Side-chain swaps in a nanobody designed against an NAD(P)-dependent oxidoreductase

The target is an NAD(P)-dependent oxidoreductase from Alphaproteobacteria: MLNIDGGRINDPIAIDPGELAEACAKRGQLVVQFGRPDAYTPAKLSLLNEACRLAPDSLQVRFYGHYQGAFDATMLRHLPEVRDLGVDCLTKILQEEEVGKLPHLKRLIFGVFEFDQPDFLQTIELHKLGSGPIDVRGAI

The starting nanobody, numbered sequentially like the target, is: EVQLVESGGGLVQAGESLRLSCAASGSIYKIESMGWYRQPPGKQREGVAAITSDGQTFYAESVKGRFAISKANAKNTVYLQMNSLRPEDTAVYYCKVLTDHGSYWGQGTQVTVSS

The two are predicted to dock like this:
């Protein structure tokens, strides 16, 4: 069922939270990543969210590419359990404040190409940077 | 693993030009895009320009019309032609390669534009 390539699952057609969490336990860490906005839906992200809850230290969710459009961060409302998030899109992020609302986020990687918000990280209320558990790296 | 080698930075006067190069070597992952980011003194890293494998280009508004990104497909090499340079273009410029197996960054090259 899972198509794992180099520790990464690209644009999965379906997500079984238990299967994914078991795979994370066996490998120690996995990345589920989406390169296009049409590769995910609220329902699919809700299933991925359950996997994040079940594998809290071993699952990264990454949004990358998105060449034909922006990443809409309101989709993160379906991932309240995410602890390790990558946003590495070429274009822009919409509603970026949603990143700061994630209650369990521990690690954040940004690579968003952002023309209108050059101080993007400062507009996110991640007051734990440099003093808390959140590890933030821009443009990785 | 992918290794990135940047070149072409330096010190120039305002109004002059520089050309940056970045060559990707090592493991052969599918390269989806290549591009340039910069980190001005005391500021966050920001995007400058990118080019996708099919040739679509993206530019920061502040460099449109002055900078041009291009690539040499056979060499996995990306170039940034920087014309009409201004002191605010002063930054460390980083090459980035986006692949289906993660993103890779160069070590950076300094560009300093004096008035």

All structures, and all judgments of whether a change helps, harms or preserves binding, come from computation rather than measurement.

The first mutant is E32W/D100Q. In the nanobody, E32 of CDR1 hydrogen-bonds to and rests against target Y67, while D100 of CDR3 bonds through its backbone to target Q33. Predicted binding is much weaker, and the model finds no reliable placement for the nanobody. A bulky indole may fit poorly where glutamate meets the tyrosine, but either swap could be responsible. The starting design remains the parent sequence.

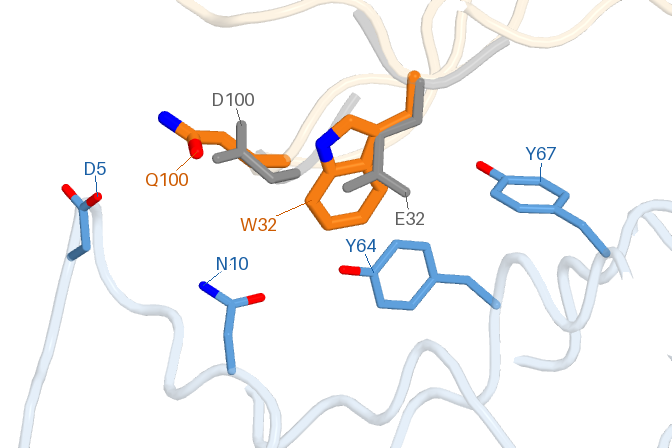
E32W/D100Q overlaid on the parent pose near target D5, N10, Y64 and Y67, with old side chains in gray, new ones in orange and target residues in blue. These views use one predicted model apiece and draw its polar contacts as dashes; the discussion ignores those that don't recur across predictions.

In Y59V/K96T, the swaps replace a CDR2 tyrosine that grazes target F113 and F115 and a CDR3 lysine that forms a salt bridge with target D88. Predicted binding is about the same, and the parent sequence is kept. Neither new residue holds a steady contact, and nanobody L98 loses its packing on target Y67. The salt bridge therefore seems dispensable in this design, unless the other swap offsets its loss.

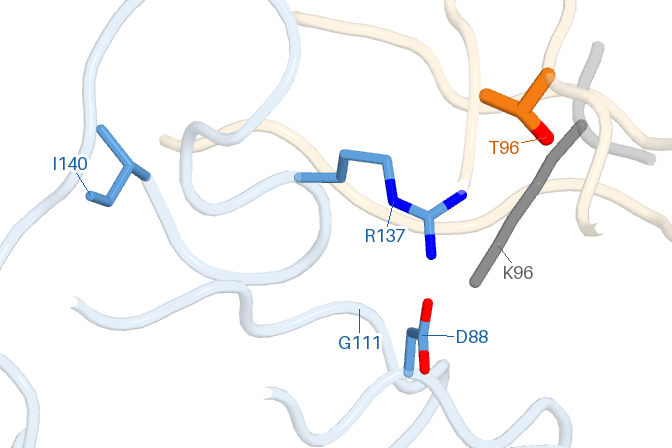
K96T with target D88, G111, R137 and I140.

A50D/Q56N alters CDR2, where A50 lies against target L90 and Q56 hydrogen-bonds to target Q68. This mutant is expected to be a far weaker binder and is set aside. Its binding geometry is uncertain. Burying a carboxylate against leucine would be costly, and the shorter asparagine may fall short of the target's Q68.

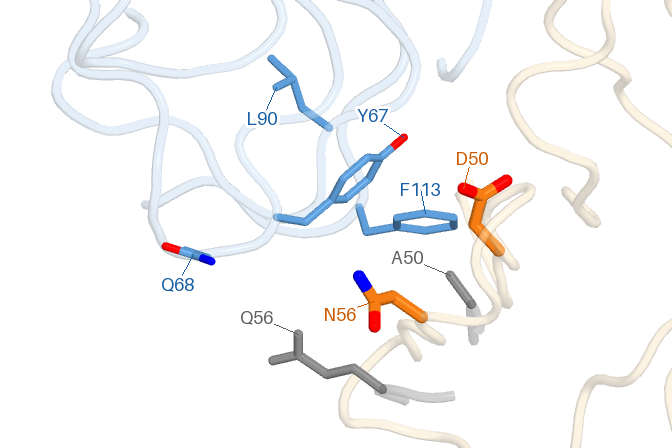
A50D/Q56N with target Y67, Q68, L90 and F113.

F58Q/G102L changes a CDR2 phenylalanine that packs against target T91 and a CDR3 glycine that lightly brushes target R8 and R62. Predicted binding drops sharply, so neither swap is kept. No dependable complex emerges. Glutamine gives up a hydrophobic surface, and leucine may crowd or strain the loop where glycine needs little room.

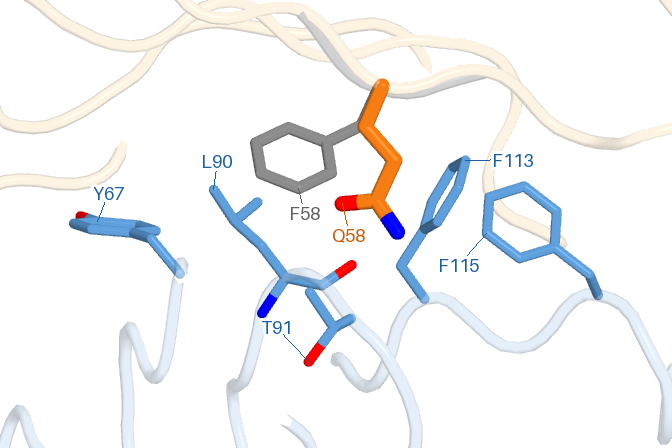
F58Q overlaid on the parent pose near target Y67, L90, T91, F113 and F115.

S33R/D100Q pairs a swap at CDR1 S33, which only skims target Y67 and L90, with another at D100, whose backbone bonds to target Q33. The result is expected to be a much weaker binder, and the parent sequence stands. The model cannot dock it with confidence. Arginine may be too long and too polar for that spot, although D100Q is common to this mutant and the first and could contribute to both losses.

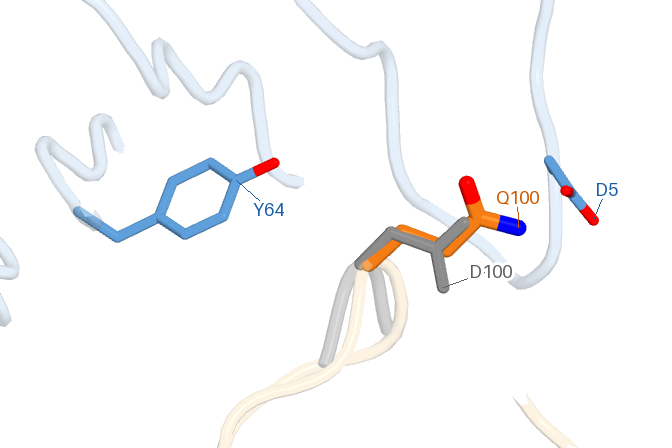
D100Q overlaid on the parent pose near target D5 and Y64.

E32V/H101Y removes the glutamate that bonds to target Y67 and the CDR3 histidine that bonds to and leans on target D5. Predicted binding is far weaker, and the mutant is dropped. It has no trustworthy pose. Valine offers no side-chain hydrogen bond, and tyrosine would place its polar group farther out than histidine does, so both contacts may suffer.

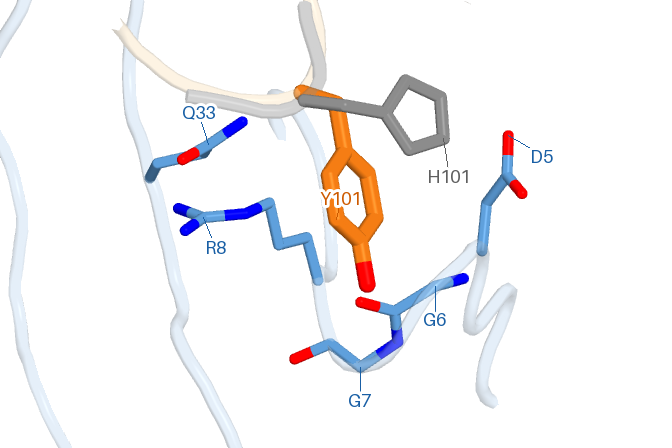
H101Y overlaid on the parent pose near target D5, G6, G7, R8 and Q33.

E32T/Y59S puts small hydroxyl side chains in place of E32, the partner of target Y67, and Y59, which lies at the fringe of target F113 and F115. A much weaker binder is expected, and the parent sequence is unchanged. The placement is again unresolved. Position 59 tolerated valine earlier, whereas every mutant lacking E32 has fared badly. This suggests that glutamate's reach and polarity matter, though no mutant tests it alone.

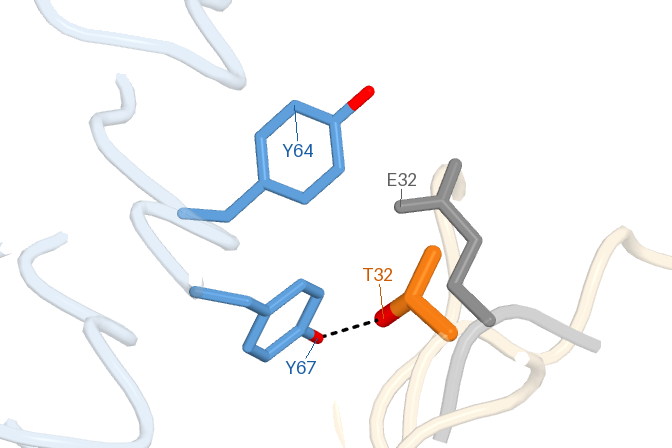
E32T with target Y64 and Y67.

T99S/D100Y changes adjacent CDR3 residues: T99 makes only glancing contact with target R62 and Y64, and D100 has its backbone bond to target Q33. Predicted binding is much stronger, and this mutant becomes the parent sequence. Y100 packs against target D5, R8 and N10 and keeps the bond to Q33, and the backbones of both S99 and Y100 now hydrogen-bond to target R62. In CDR1, Y29 gains a hydrogen bond to target D5 and the E32 backbone gains one to target Y67. Nanobody R45 and L98 lose their packing on target A139 and Y67, respectively. The ring probably covers surface that aspartate could not, and the unbranched serine may help the loop settle, but the two effects cannot be separated.

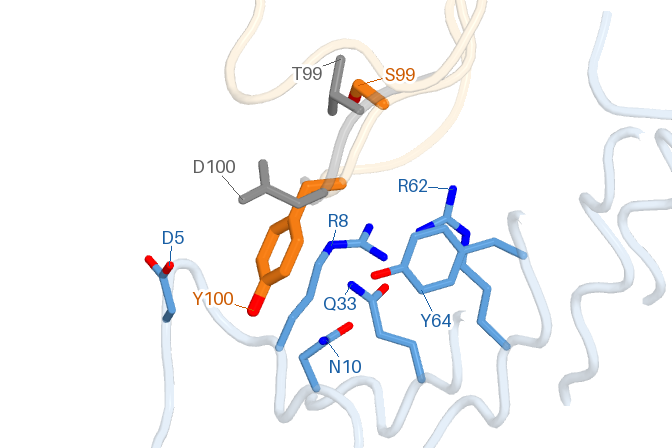
T99S/D100Y with target D5, R8, N10, Q33, R62 and Y64.

L98M/S103P acts on CDR3 around target D88, which L98 packs against and S103 hydrogen-bonds to. The mutant is expected to be a far weaker binder and is not carried forward. M98 still meets target D88 and also reaches Y64, but P103 makes only faint contact with target R62, D88 and I109. The likelier cause is proline, which removes the hydrogen bond and restricts the backbone.

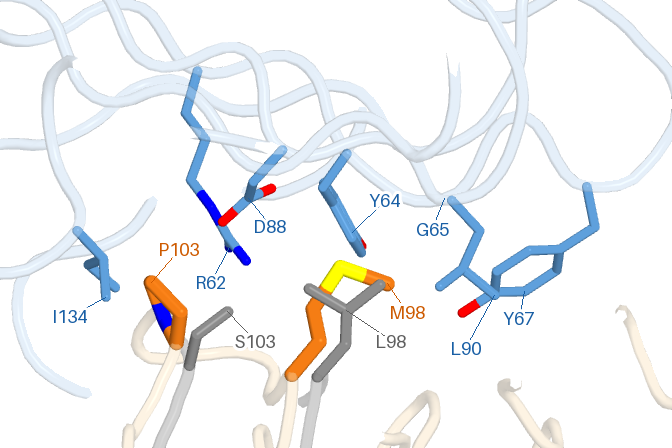
L98M/S103P with target R62, Y64, G65, Y67, D88, L90 and I134.

Y29F/S99Q removes the hydroxyl of Y29, which bonds to target D5, and enlarges S99, whose backbone bonds to target R62. Predicted binding weakens greatly, and the parent sequence is retained. With no convincing complex to inspect, the cause is unclear. One possibility is that glutamine displaces the stretch of backbone that meets the target's R62.

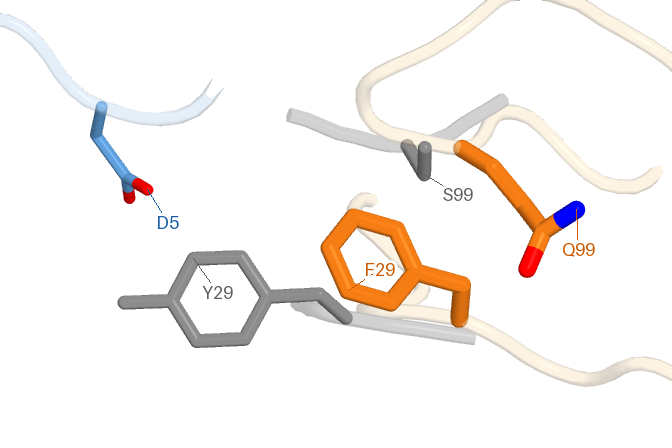
Y29F/S99Q with target D5.

Y29R/F58L replaces the tyrosine bonded to target D5 and the phenylalanine that, in this parent sequence, rests on target L90. The mutant is expected to be a stronger binder and becomes the new parent sequence. L58 packs on both L90 and F113 of the target, while R29 has no lasting contact. In the framework, R45 gains a hydrogen bond to the backbone of target G138, and W105 packs against that same residue. Leucine plausibly fits the hydrophobic patch better, although a contribution from arginine cannot be excluded. The bond from Y29 appears unnecessary, which shifts suspicion for the preceding loss toward S99Q.

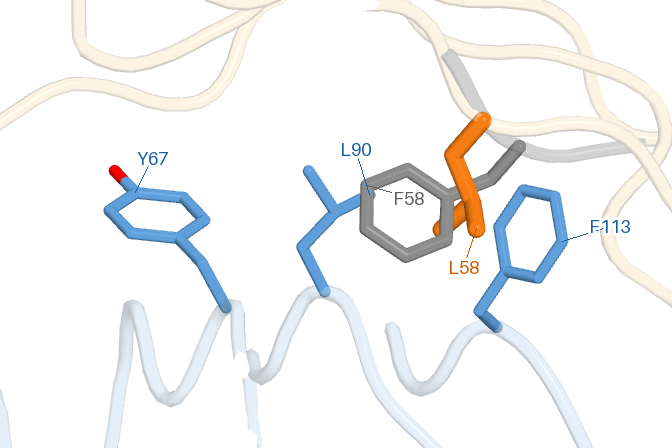
F58L with target Y67, L90 and F113.

K96H/G102W targets the lysine that now both pairs with target D88 and bonds to the backbone of target G111, along with the glycine lying loosely beside target R8, R62 and D88. Predicted binding is much weaker, and both swaps are discarded. No reliable pose is found. Histidine lacks lysine's reach and steady charge, but K96T was tolerated in the starting design, and both mutants that enlarge G102 fare poorly. Crowding by tryptophan is thus a reasonable suspect.

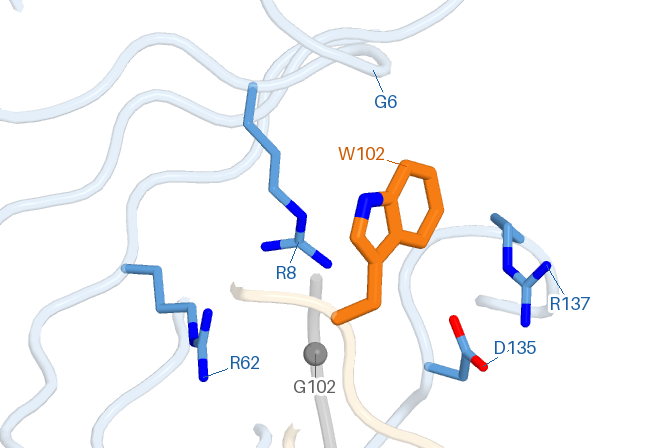
G102W with target G6, R8, R62, D135 and R137.

In L98F/Y100N, the leucine being replaced lies against target D88, and the tyrosine packs on target R8 and N10 while its backbone bonds to target Q33 and R62. This combination is expected to be a far weaker binder, leaving the parent sequence in place. The model cannot settle on a binding mode. Asparagine cannot supply the ring's broad surface, and a rigid phenylalanine may not fit the space that leucine fills.

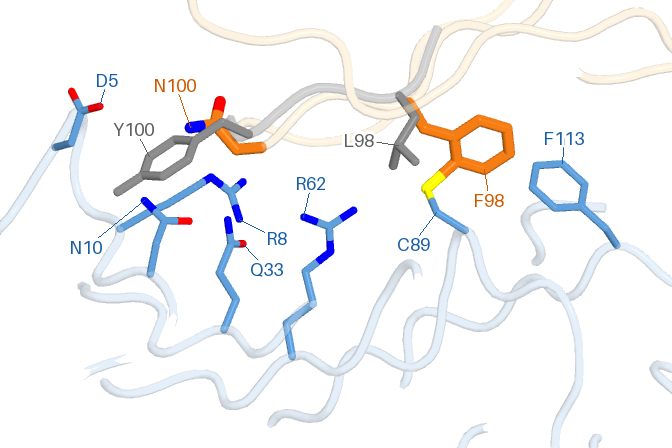
L98F/Y100N with target D5, R8, N10, Q33, R62, C89 and F113.

Y100W/S103K enlarges both the ring that rests on target R8 and N10 and the serine that bonds to target D88. Predicted binding falls steeply, and the mutant is not adopted. Its orientation on the target is uncertain. Lysine could in principle pair with the aspartate, but it is much longer than serine and may come near the positive R62 of the target. Tryptophan may also be too large for the tyrosine's site.

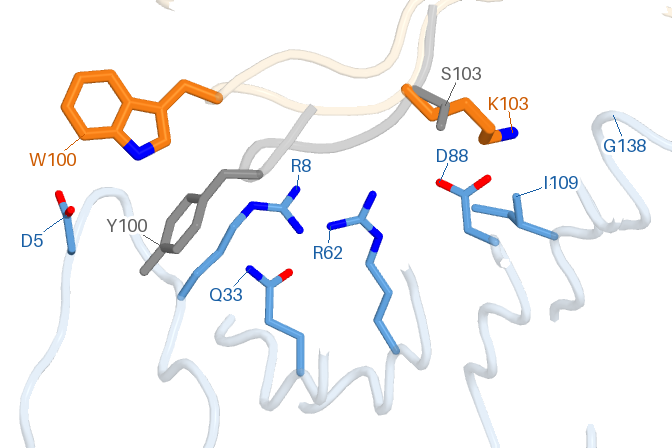
Y100W/S103K overlaid on the parent pose near target D5, R8, Q33, R62, D88, I109 and G138.

Q56N/Y100S shortens Q56, now only marginally in touch with target Q68, and removes the ring that packs on target R8 and N10. Predicted binding is weaker, so the parent sequence is kept. N56 has no stable contact. S100 retains the backbone bond to target Q33 and touches target Y64, but the packing on R8 and N10 and the bond to R62 are gone. Elsewhere, R29 forms a salt bridge with target D5, R45 moves its backbone partner from target G138 to R137, L98 shifts from target D88 to Y67, and E32 stops packing on target Y64. The missing ring is the likely cause of the decline. Because a pose survives with Q56N here, A50D looks the more probable source of the earlier CDR2 loss, though the parent sequences differ.

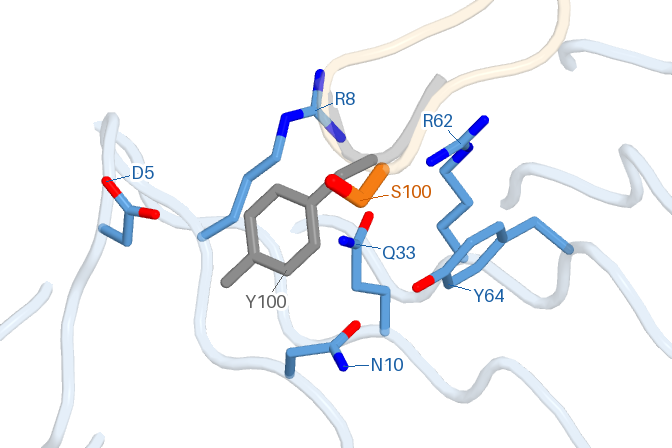
Y100S with target D5, R8, N10, Q33, R62 and Y64.

The best design carries Y29R/F58L/T99S/D100Y. It has a confidently modelled interface and is expected to be a much stronger binder than the starting nanobody. Its sequence is: EVQLVESGGGLVQAGESLRLSCAASGSIRKIESMGWYRQPPGKQREGVAAITSDGQTLYAESVKGRFAISKANAKNTVYLQMNSLRPEDTAVYYCKVLSYHGSYWGQGTQVTVSS

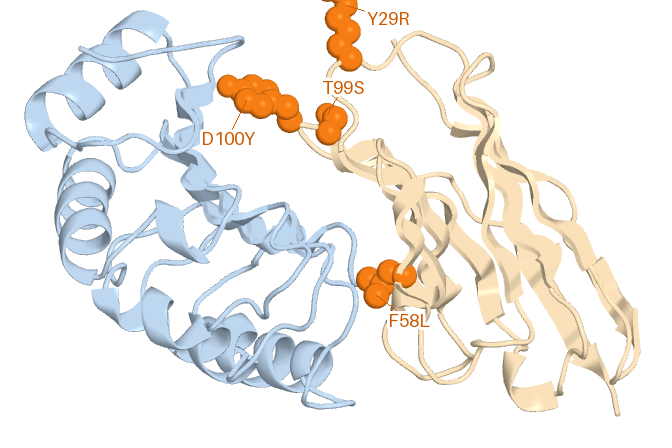
The final complex, with the target in pale blue, the nanobody in pale orange and the side chains that differ from the start as orange spheres.

Against this target, the predictions favor a CDR3 whose backbone bonds to target R8, Q33 and R62, with a small serine at 99 and a tyrosine at 100 spread over target R8 and N10. Nanobody K96, L98 and S103 surround target D88, though the lysine was dispensable in the starting design. The preferred designs keep E32 against target Y64 and Y67, and nonpolar A50 and L58 on target L90, with the leucine also reaching F113. In the final model, nanobody K30 pairs with target D5, and the unvaried framework residues Y37, Q44, R45, G47 and W105 engage the target's G111 to L121 segment and its G138 and A139. The predictions argue against replacing E32 or Y100, adding bulk at 99 or 102, placing charge at 50, and putting proline or lysine at 103. Since every mutant combines two swaps, these preferences for individual positions remain inferences.